The target is an adhesin from Pseudosporangium ferrugineum.

Target sequence: MGLGDLGGALYQVATPAEARLVPVVKVQGGTVVAGLKEESGGSGPAIVTVTLARDVRWQVKVAGGSSDVAVDLRGGSLGGDAELSAGTSRAEVFLPAASGTQKVVLGGGASRLLVHLGGTAPVRVAARDGAGDVTIDGQSQTGVGGGSVFTPPDWDAAKDRFDVDATSGVADLIVSHD

Starting binder: MEVTINQRLDGDDAVITVTTRDADGVTVREYRIPIIALSSKPYIFSDKGLDDPDFGSYFRVELKYFRDNN

All structures and binding effects described here are computed, not measured.

## Step 1: Position 58

What does Y58Q do in a binder loop?

Prediction: Binding is about unchanged, and the starting design remains the parent. Binder Tyr58 only grazes target Gly64 and Gly65, and glutamine is just as marginal beside Ala63 and Gly64, so there seems little to lose.

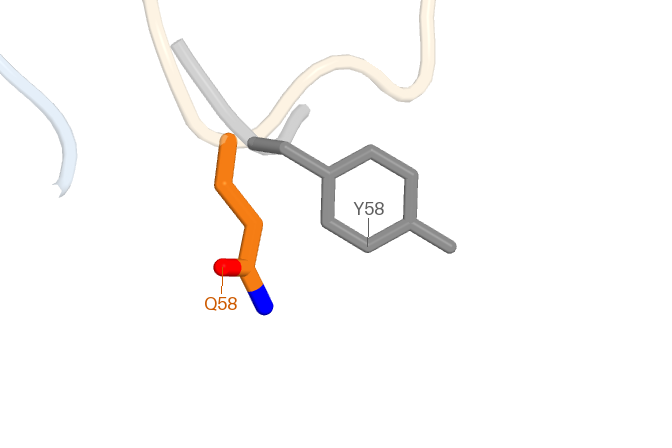
Y58Q, with the old side chain gray and the new one orange; target residues, blue in close-ups, are too distant to appear here. Dashes in these pictures mark polar contacts in a single prediction; some don't hold up in repeat predictions, and the text doesn't count them.

## Step 2: Positions 3, 4 and 55

What if V3H and T4F, in the binder's first strand, accompany the loop mutation F55I?

Prediction: The effect is negative, and the parent stays. His3 adds a hydrogen bond to the backbone of target Ala17, and Phe4 keeps threonine's partners. Ile55 retains target Val24 and Lys26 but loses Val25 and Val33. The smaller hydrophobic footprint may be the cost, though no mutation is isolated.

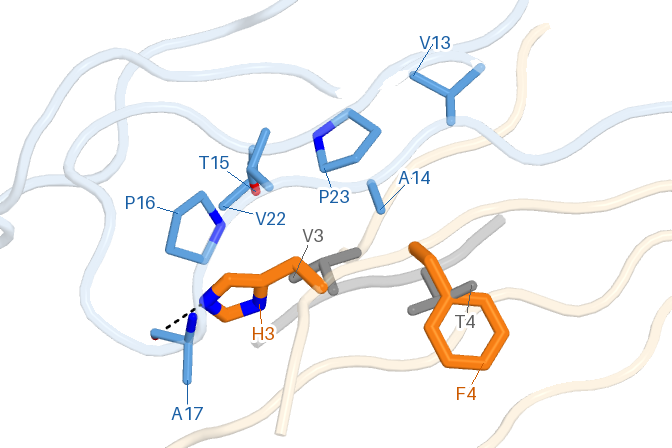
V3H and T4F beside target Ala14, Thr15, Ala17, Val22 and Pro23.

## Step 3: Position 56

How does the loop mutation G56N fare?

Prediction: It scores above the parent and is carried forward. Gly56 brushes target Val24 and Leu36, whereas asparagine makes no lasting contact. Its neighbors engage instead: binder Ser57 meets target Gly35 and hydrogen-bonds to the Leu36 backbone, while binder Tyr58 settles against target Gly64. Replacing flexible glycine may favor a better-fitting loop shape.

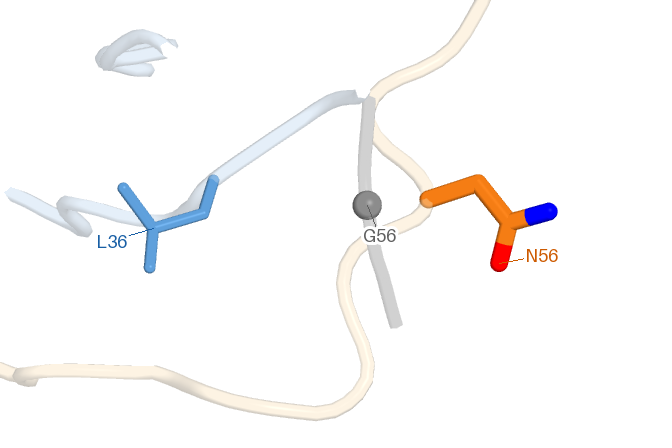
G56N near target Leu36.

## Step 4: Positions 37, 41 and 53

What comes of combining A37E, K41R and P53D in the binder's loops?

Prediction: The effect is positive, and all three join G56N in the parent. Position 37 stays off the target, and Arg41, like lysine, only skims target Val27 and Gln28. Unlike proline, Asp53 reaches target Lys37 and forms a salt bridge. Binder Leu38 and Phe55 also gain contact with target Gly29 and Ala34, respectively. The charge pair plausibly helps, but the gain belongs to the set.

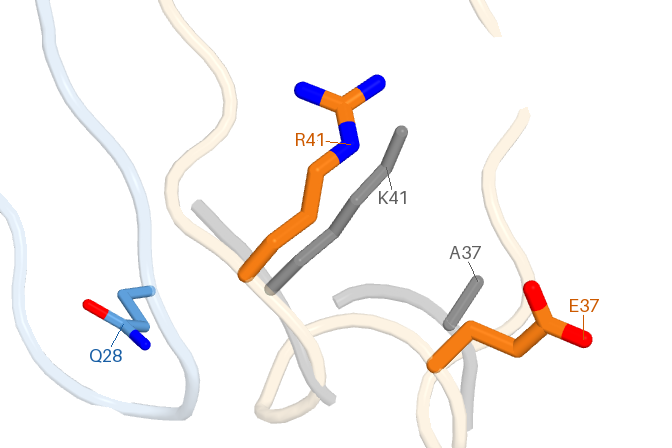
K41R and A37E, with target Gln28.

## Step 5: Position 38

What happens when L38A shortens a loop side chain?

Prediction: The variant scores below the parent and is dropped. Alanine keeps the backbone hydrogen bond to target Gly29 but loses leucine's packing there. The bridge from binder Asp53 to target Lys37 also goes, with binder Asp51 pairing instead, so the cost may not be purely local.

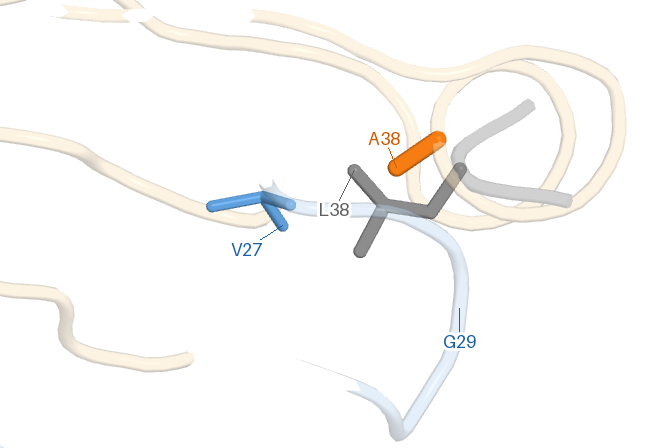
L38A beside target Val27 and Gly29.

## Step 6: Positions 4, 60 and 64

How do the strand mutations T4W, R60D and K64Y act together?

Prediction: They are expected to diminish binding and are not kept. Trp4 touches the same target residues as threonine, Gln12 and Ala14, and Tyr64 adds packing against target Gln59. Asp60 gains a backbone hydrogen bond to target Gly64 but loses arginine's packing against Ala63. That loss, or the broken salt bridge at binder Asp53, may outweigh the additions.

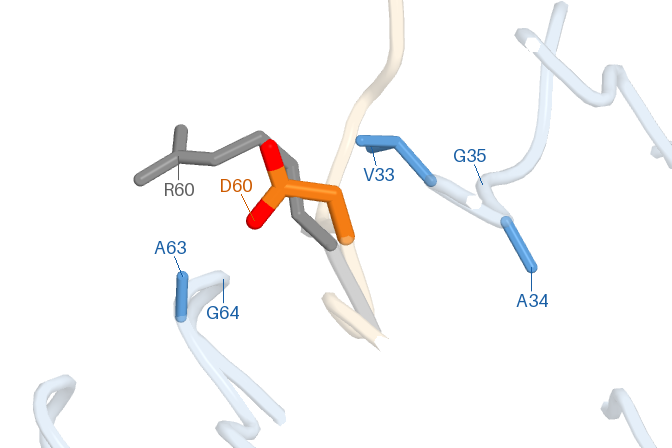
R60D among target Val33, Ala63 and Gly64.

## Step 7: Position 2

What does E2P do at the start of the first strand?

Prediction: Its effect is negative, so Glu2 stays. Glutamate lies against target Pro16 and Ala17, and proline against Ala14 and Pro16. Proline's constrained backbone may suit this strand poorly, although the local contacts offer no clear explanation.

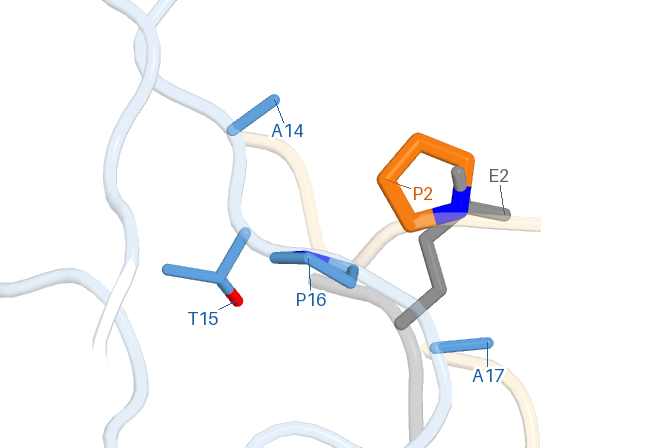
E2P alongside target Ala14, Pro16 and Ala17.

## Step 8: Position 7

What if Q7L makes a first-strand side chain hydrophobic?

Prediction: It scores far below the parent and is discarded. Binder Gln7 hydrogen-bonds to target Tyr11 and rests against it. Leucine adds packing with target Leu10 and Val27, plus a backbone bond to Tyr11, but its side chain cannot hydrogen-bond. The specific polar interaction appears to matter more than extra hydrophobic contact.

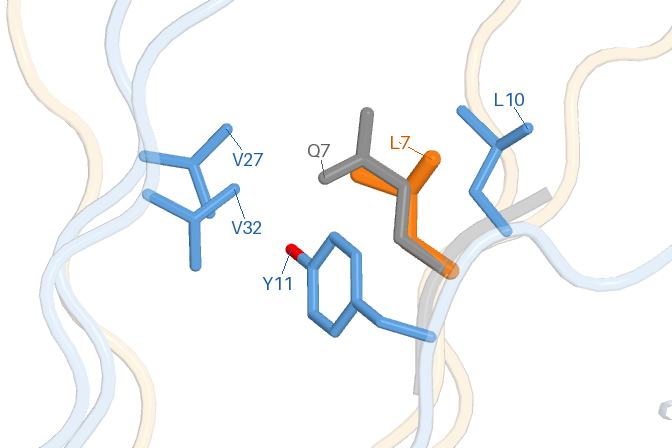
Q7L with target Leu10, Tyr11 and Val27.

## Step 9: Positions 41, 57 and 58

What follows from the loop mutations R41Q, S57M and Y58M?

Prediction: Modelled binding diminishes, and the parent stands. Position 41 remains peripheral. Met57 trades serine's contact with target Gly35 and hydrogen bond to Leu36 for packing against Val24 and Val33. Met58 leaves target Gly64 and Gly65 for Leu21, Leu36 and Glu38. This rearrangement may undo the fit gained with G56N.

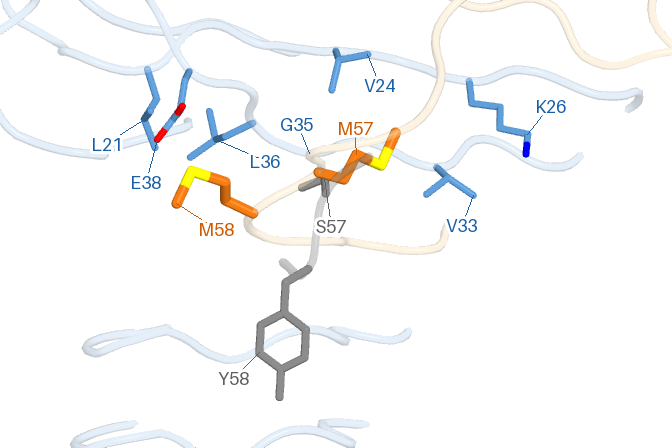
Y58M and S57M among target Leu21, Val24, Val33, Leu36 and Glu38.

## Step 10: Position 63

How does the binder's fifth strand respond to L63H?

Prediction: The effect is strongly negative, so Leu63 is retained. Leucine sits in a hydrophobic cluster of target Val32, Leu52, Trp58 and Val60, with a backbone hydrogen bond to Val32. Histidine keeps only the Trp58 contact. Its polar ring probably matches this site poorly in both shape and chemistry.

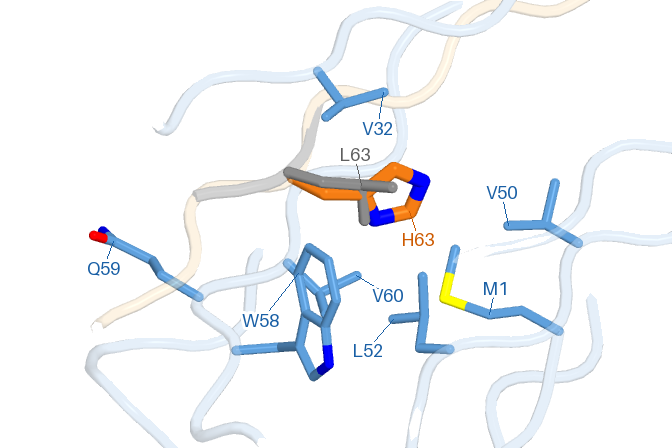
L63H with target Val32, Leu52, Trp58 and Val60.

## Step 11: Positions 2, 3 and 58

What about E2K and V3Y in the first strand, with Y58V in a loop?

Prediction: The trio scores far below the parent and is dropped. Lys2 loses target Pro16, Tyr3 keeps valine's partners, and Val58 only grazes target Gly64 and Gly65, where tyrosine rests. Binder Asp47 also loses its salt bridge to target Lys37. Any of these changes could contribute.

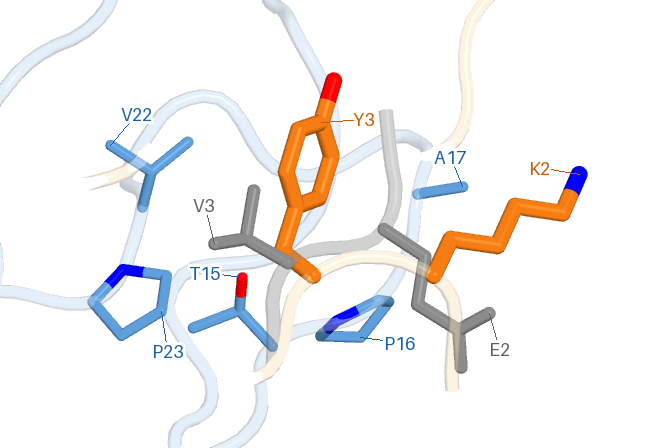
V3Y and E2K near target Pro16, Ala17, Val22 and Pro23.

## Step 12: Position 55

What happens when F55H exchanges one ring for another in a loop?

Prediction: The swap is expected to diminish binding, and Phe55 stays. Phenylalanine spans two target strands, covering Val24 to Lys26 and Val33 to Gly35. Histidine leaves this patch and touches only target Lys37. As the narrower reach of isoleucine in step 2 also suggests, the site seems to favor a broad nonpolar ring.

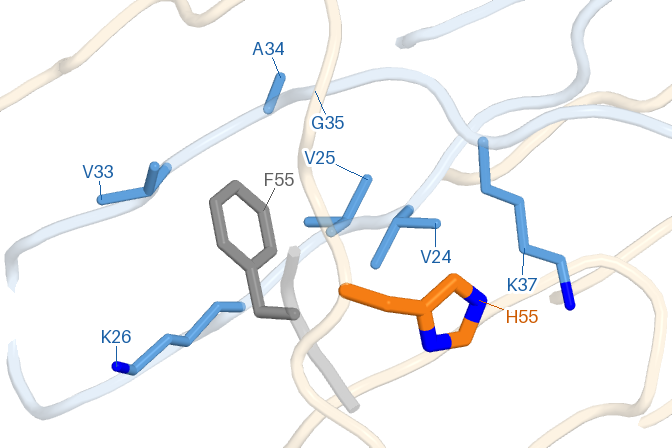
F55H with target Val24 to Lys26, Val33 to Gly35, and Lys37.

## Step 13: Position 58

How does the loop mutation Y58L compare with the parent?

Prediction: It scores below the parent and is not kept. Leucine makes only glancing contact where tyrosine lies against target Gly64 and Gly65, whose exposed backbone may suit a flat ring. Y58Q is neutral in step 1, but that comes before G56N brings Tyr58 against the target, so this position's value seems to depend on its loop.

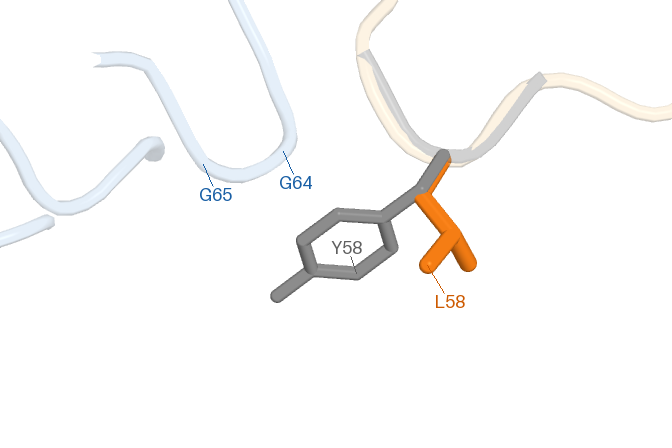
Y58L beside target Gly64 and Gly65.

## Step 14: Positions 7, 43 and 64

What do Q7G, Y43V and K64D do across three binder strands?

Prediction: Their effect is strongly negative, and the parent is unchanged. Val43 preserves the backbone bond to target Val27, and Asp64 adds a hydrogen bond to target Thr31. Gly7 still pairs through its backbone but loses glutamine's side-chain interactions with target Tyr11. That echoes Q7L, though the other mutations may share the cost.

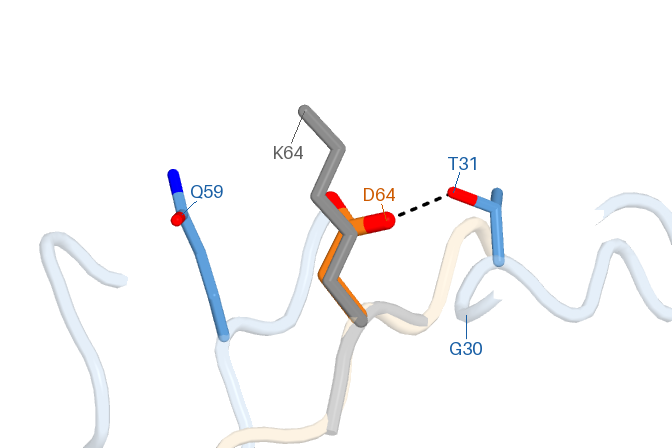
K64D near target Thr31 and Gln59.

## Step 15: Position 39

What does S39H change in its loop?

Prediction: It scores about level with the parent, which keeps Ser39. Serine skims target Gln28 and Gly29. Histidine sits more firmly against Gly29, but binder Leu38 loses its packing there, so the changes may cancel.

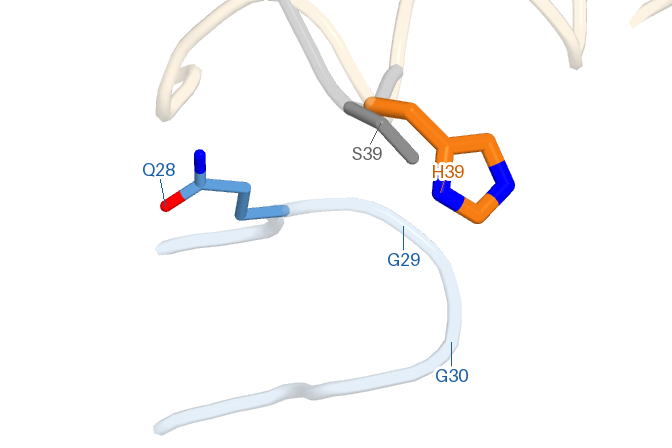
S39H beside target Gln28, Gly29 and Gly30.

## Step 16: Positions 5, 57 and 63

What if the strand mutations I5N and L63K join the loop mutation S57N?

Prediction: Computed binding diminishes sharply, and the set is discarded. The binder shifts on the target. Asn5 loses target Pro23, and neither Asn57 nor Lys63 holds a lasting contact. Putting a charge where Leu63 meets the target's hydrophobic cluster is a likely cause, consistent with L63H but not isolated here.

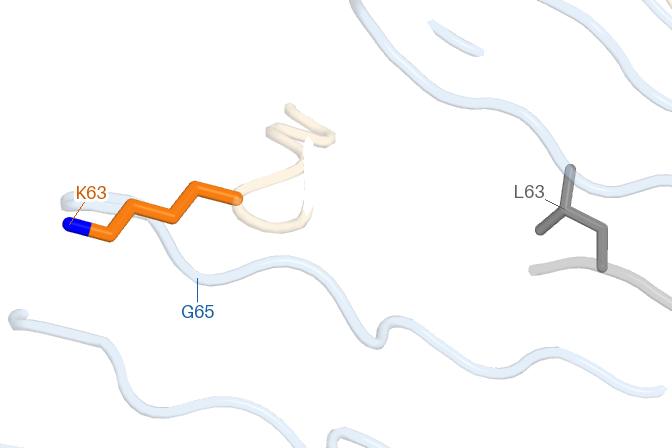
L63K with target Gly65, the old binder overlaid on the new pose.

## Step 17: Positions 45, 48 and 66

How do F45Y and F66W in the strands combine with K48A in a loop?

Prediction: The net effect is negative, so none is carried forward. Ala48 removes a positive charge near target Lys37, and Trp66 adds contact with target Gln59. Tyr45 keeps its backbone bond to target Val25 but loses phenylalanine's contact with Val27. This loss and the broken salt bridge at binder Asp53 may outweigh the apparent gains.

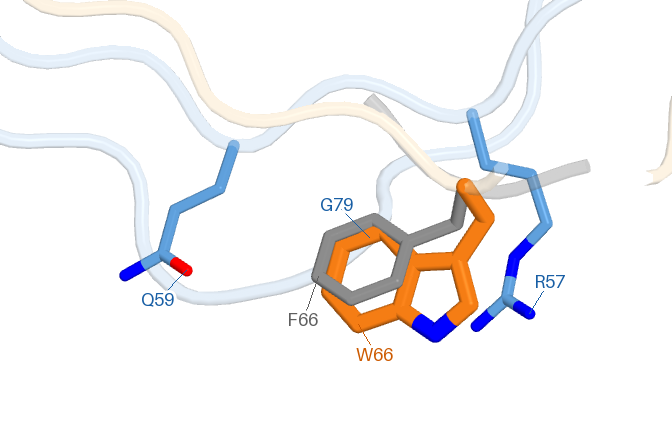
F66W with target Arg57, Gln59 and Gly79.

## What does this target want from a binder?

The best design comes from step 4, carries A37E, K41R, P53D and G56N, and scores far above the start, with a confidently predicted interface.

Final binder: MEVTINQRLDGDDAVITVTTRDADGVTVREYRIPIIELSSRPYIFSDKGLDDDDFNSYFRVELKYFRDNN

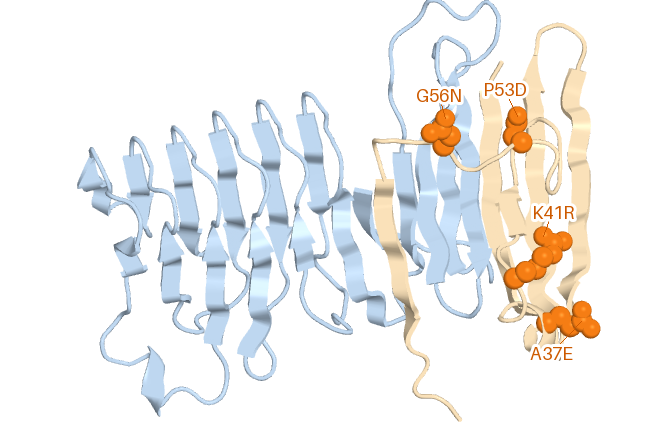
The final complex, with the target pale blue, the binder pale orange and side chains that differ from the start as orange spheres.

The predictions favor a binder whose strands pair with the target's backbone, here through binder positions 3, 5 and 7, 43 and 45, and much of 60 to 66. The clearest side-chain preferences are an aliphatic Leu63 for the hydrophobic cluster around target Trp58, and a hydrogen-bonding Gln7 for target Tyr11.

In the binder's loops, they favor Phe55 across the patch around target Val24 and Val33, Tyr58 against target Gly64 and Gly65, leucine over alanine at 38, and asparagine over glycine at 56. Acidic residues near target Lys37 also look useful, though Asp53 is never tested alone.

The changes to avoid are polar or charged residues at binder position 63, loss of the amide at 7, histidine at 55 and proline at 2. Added contacts alone do not reliably boost predicted binding, especially when they displace an existing hydrogen bond or a well-fitted loop.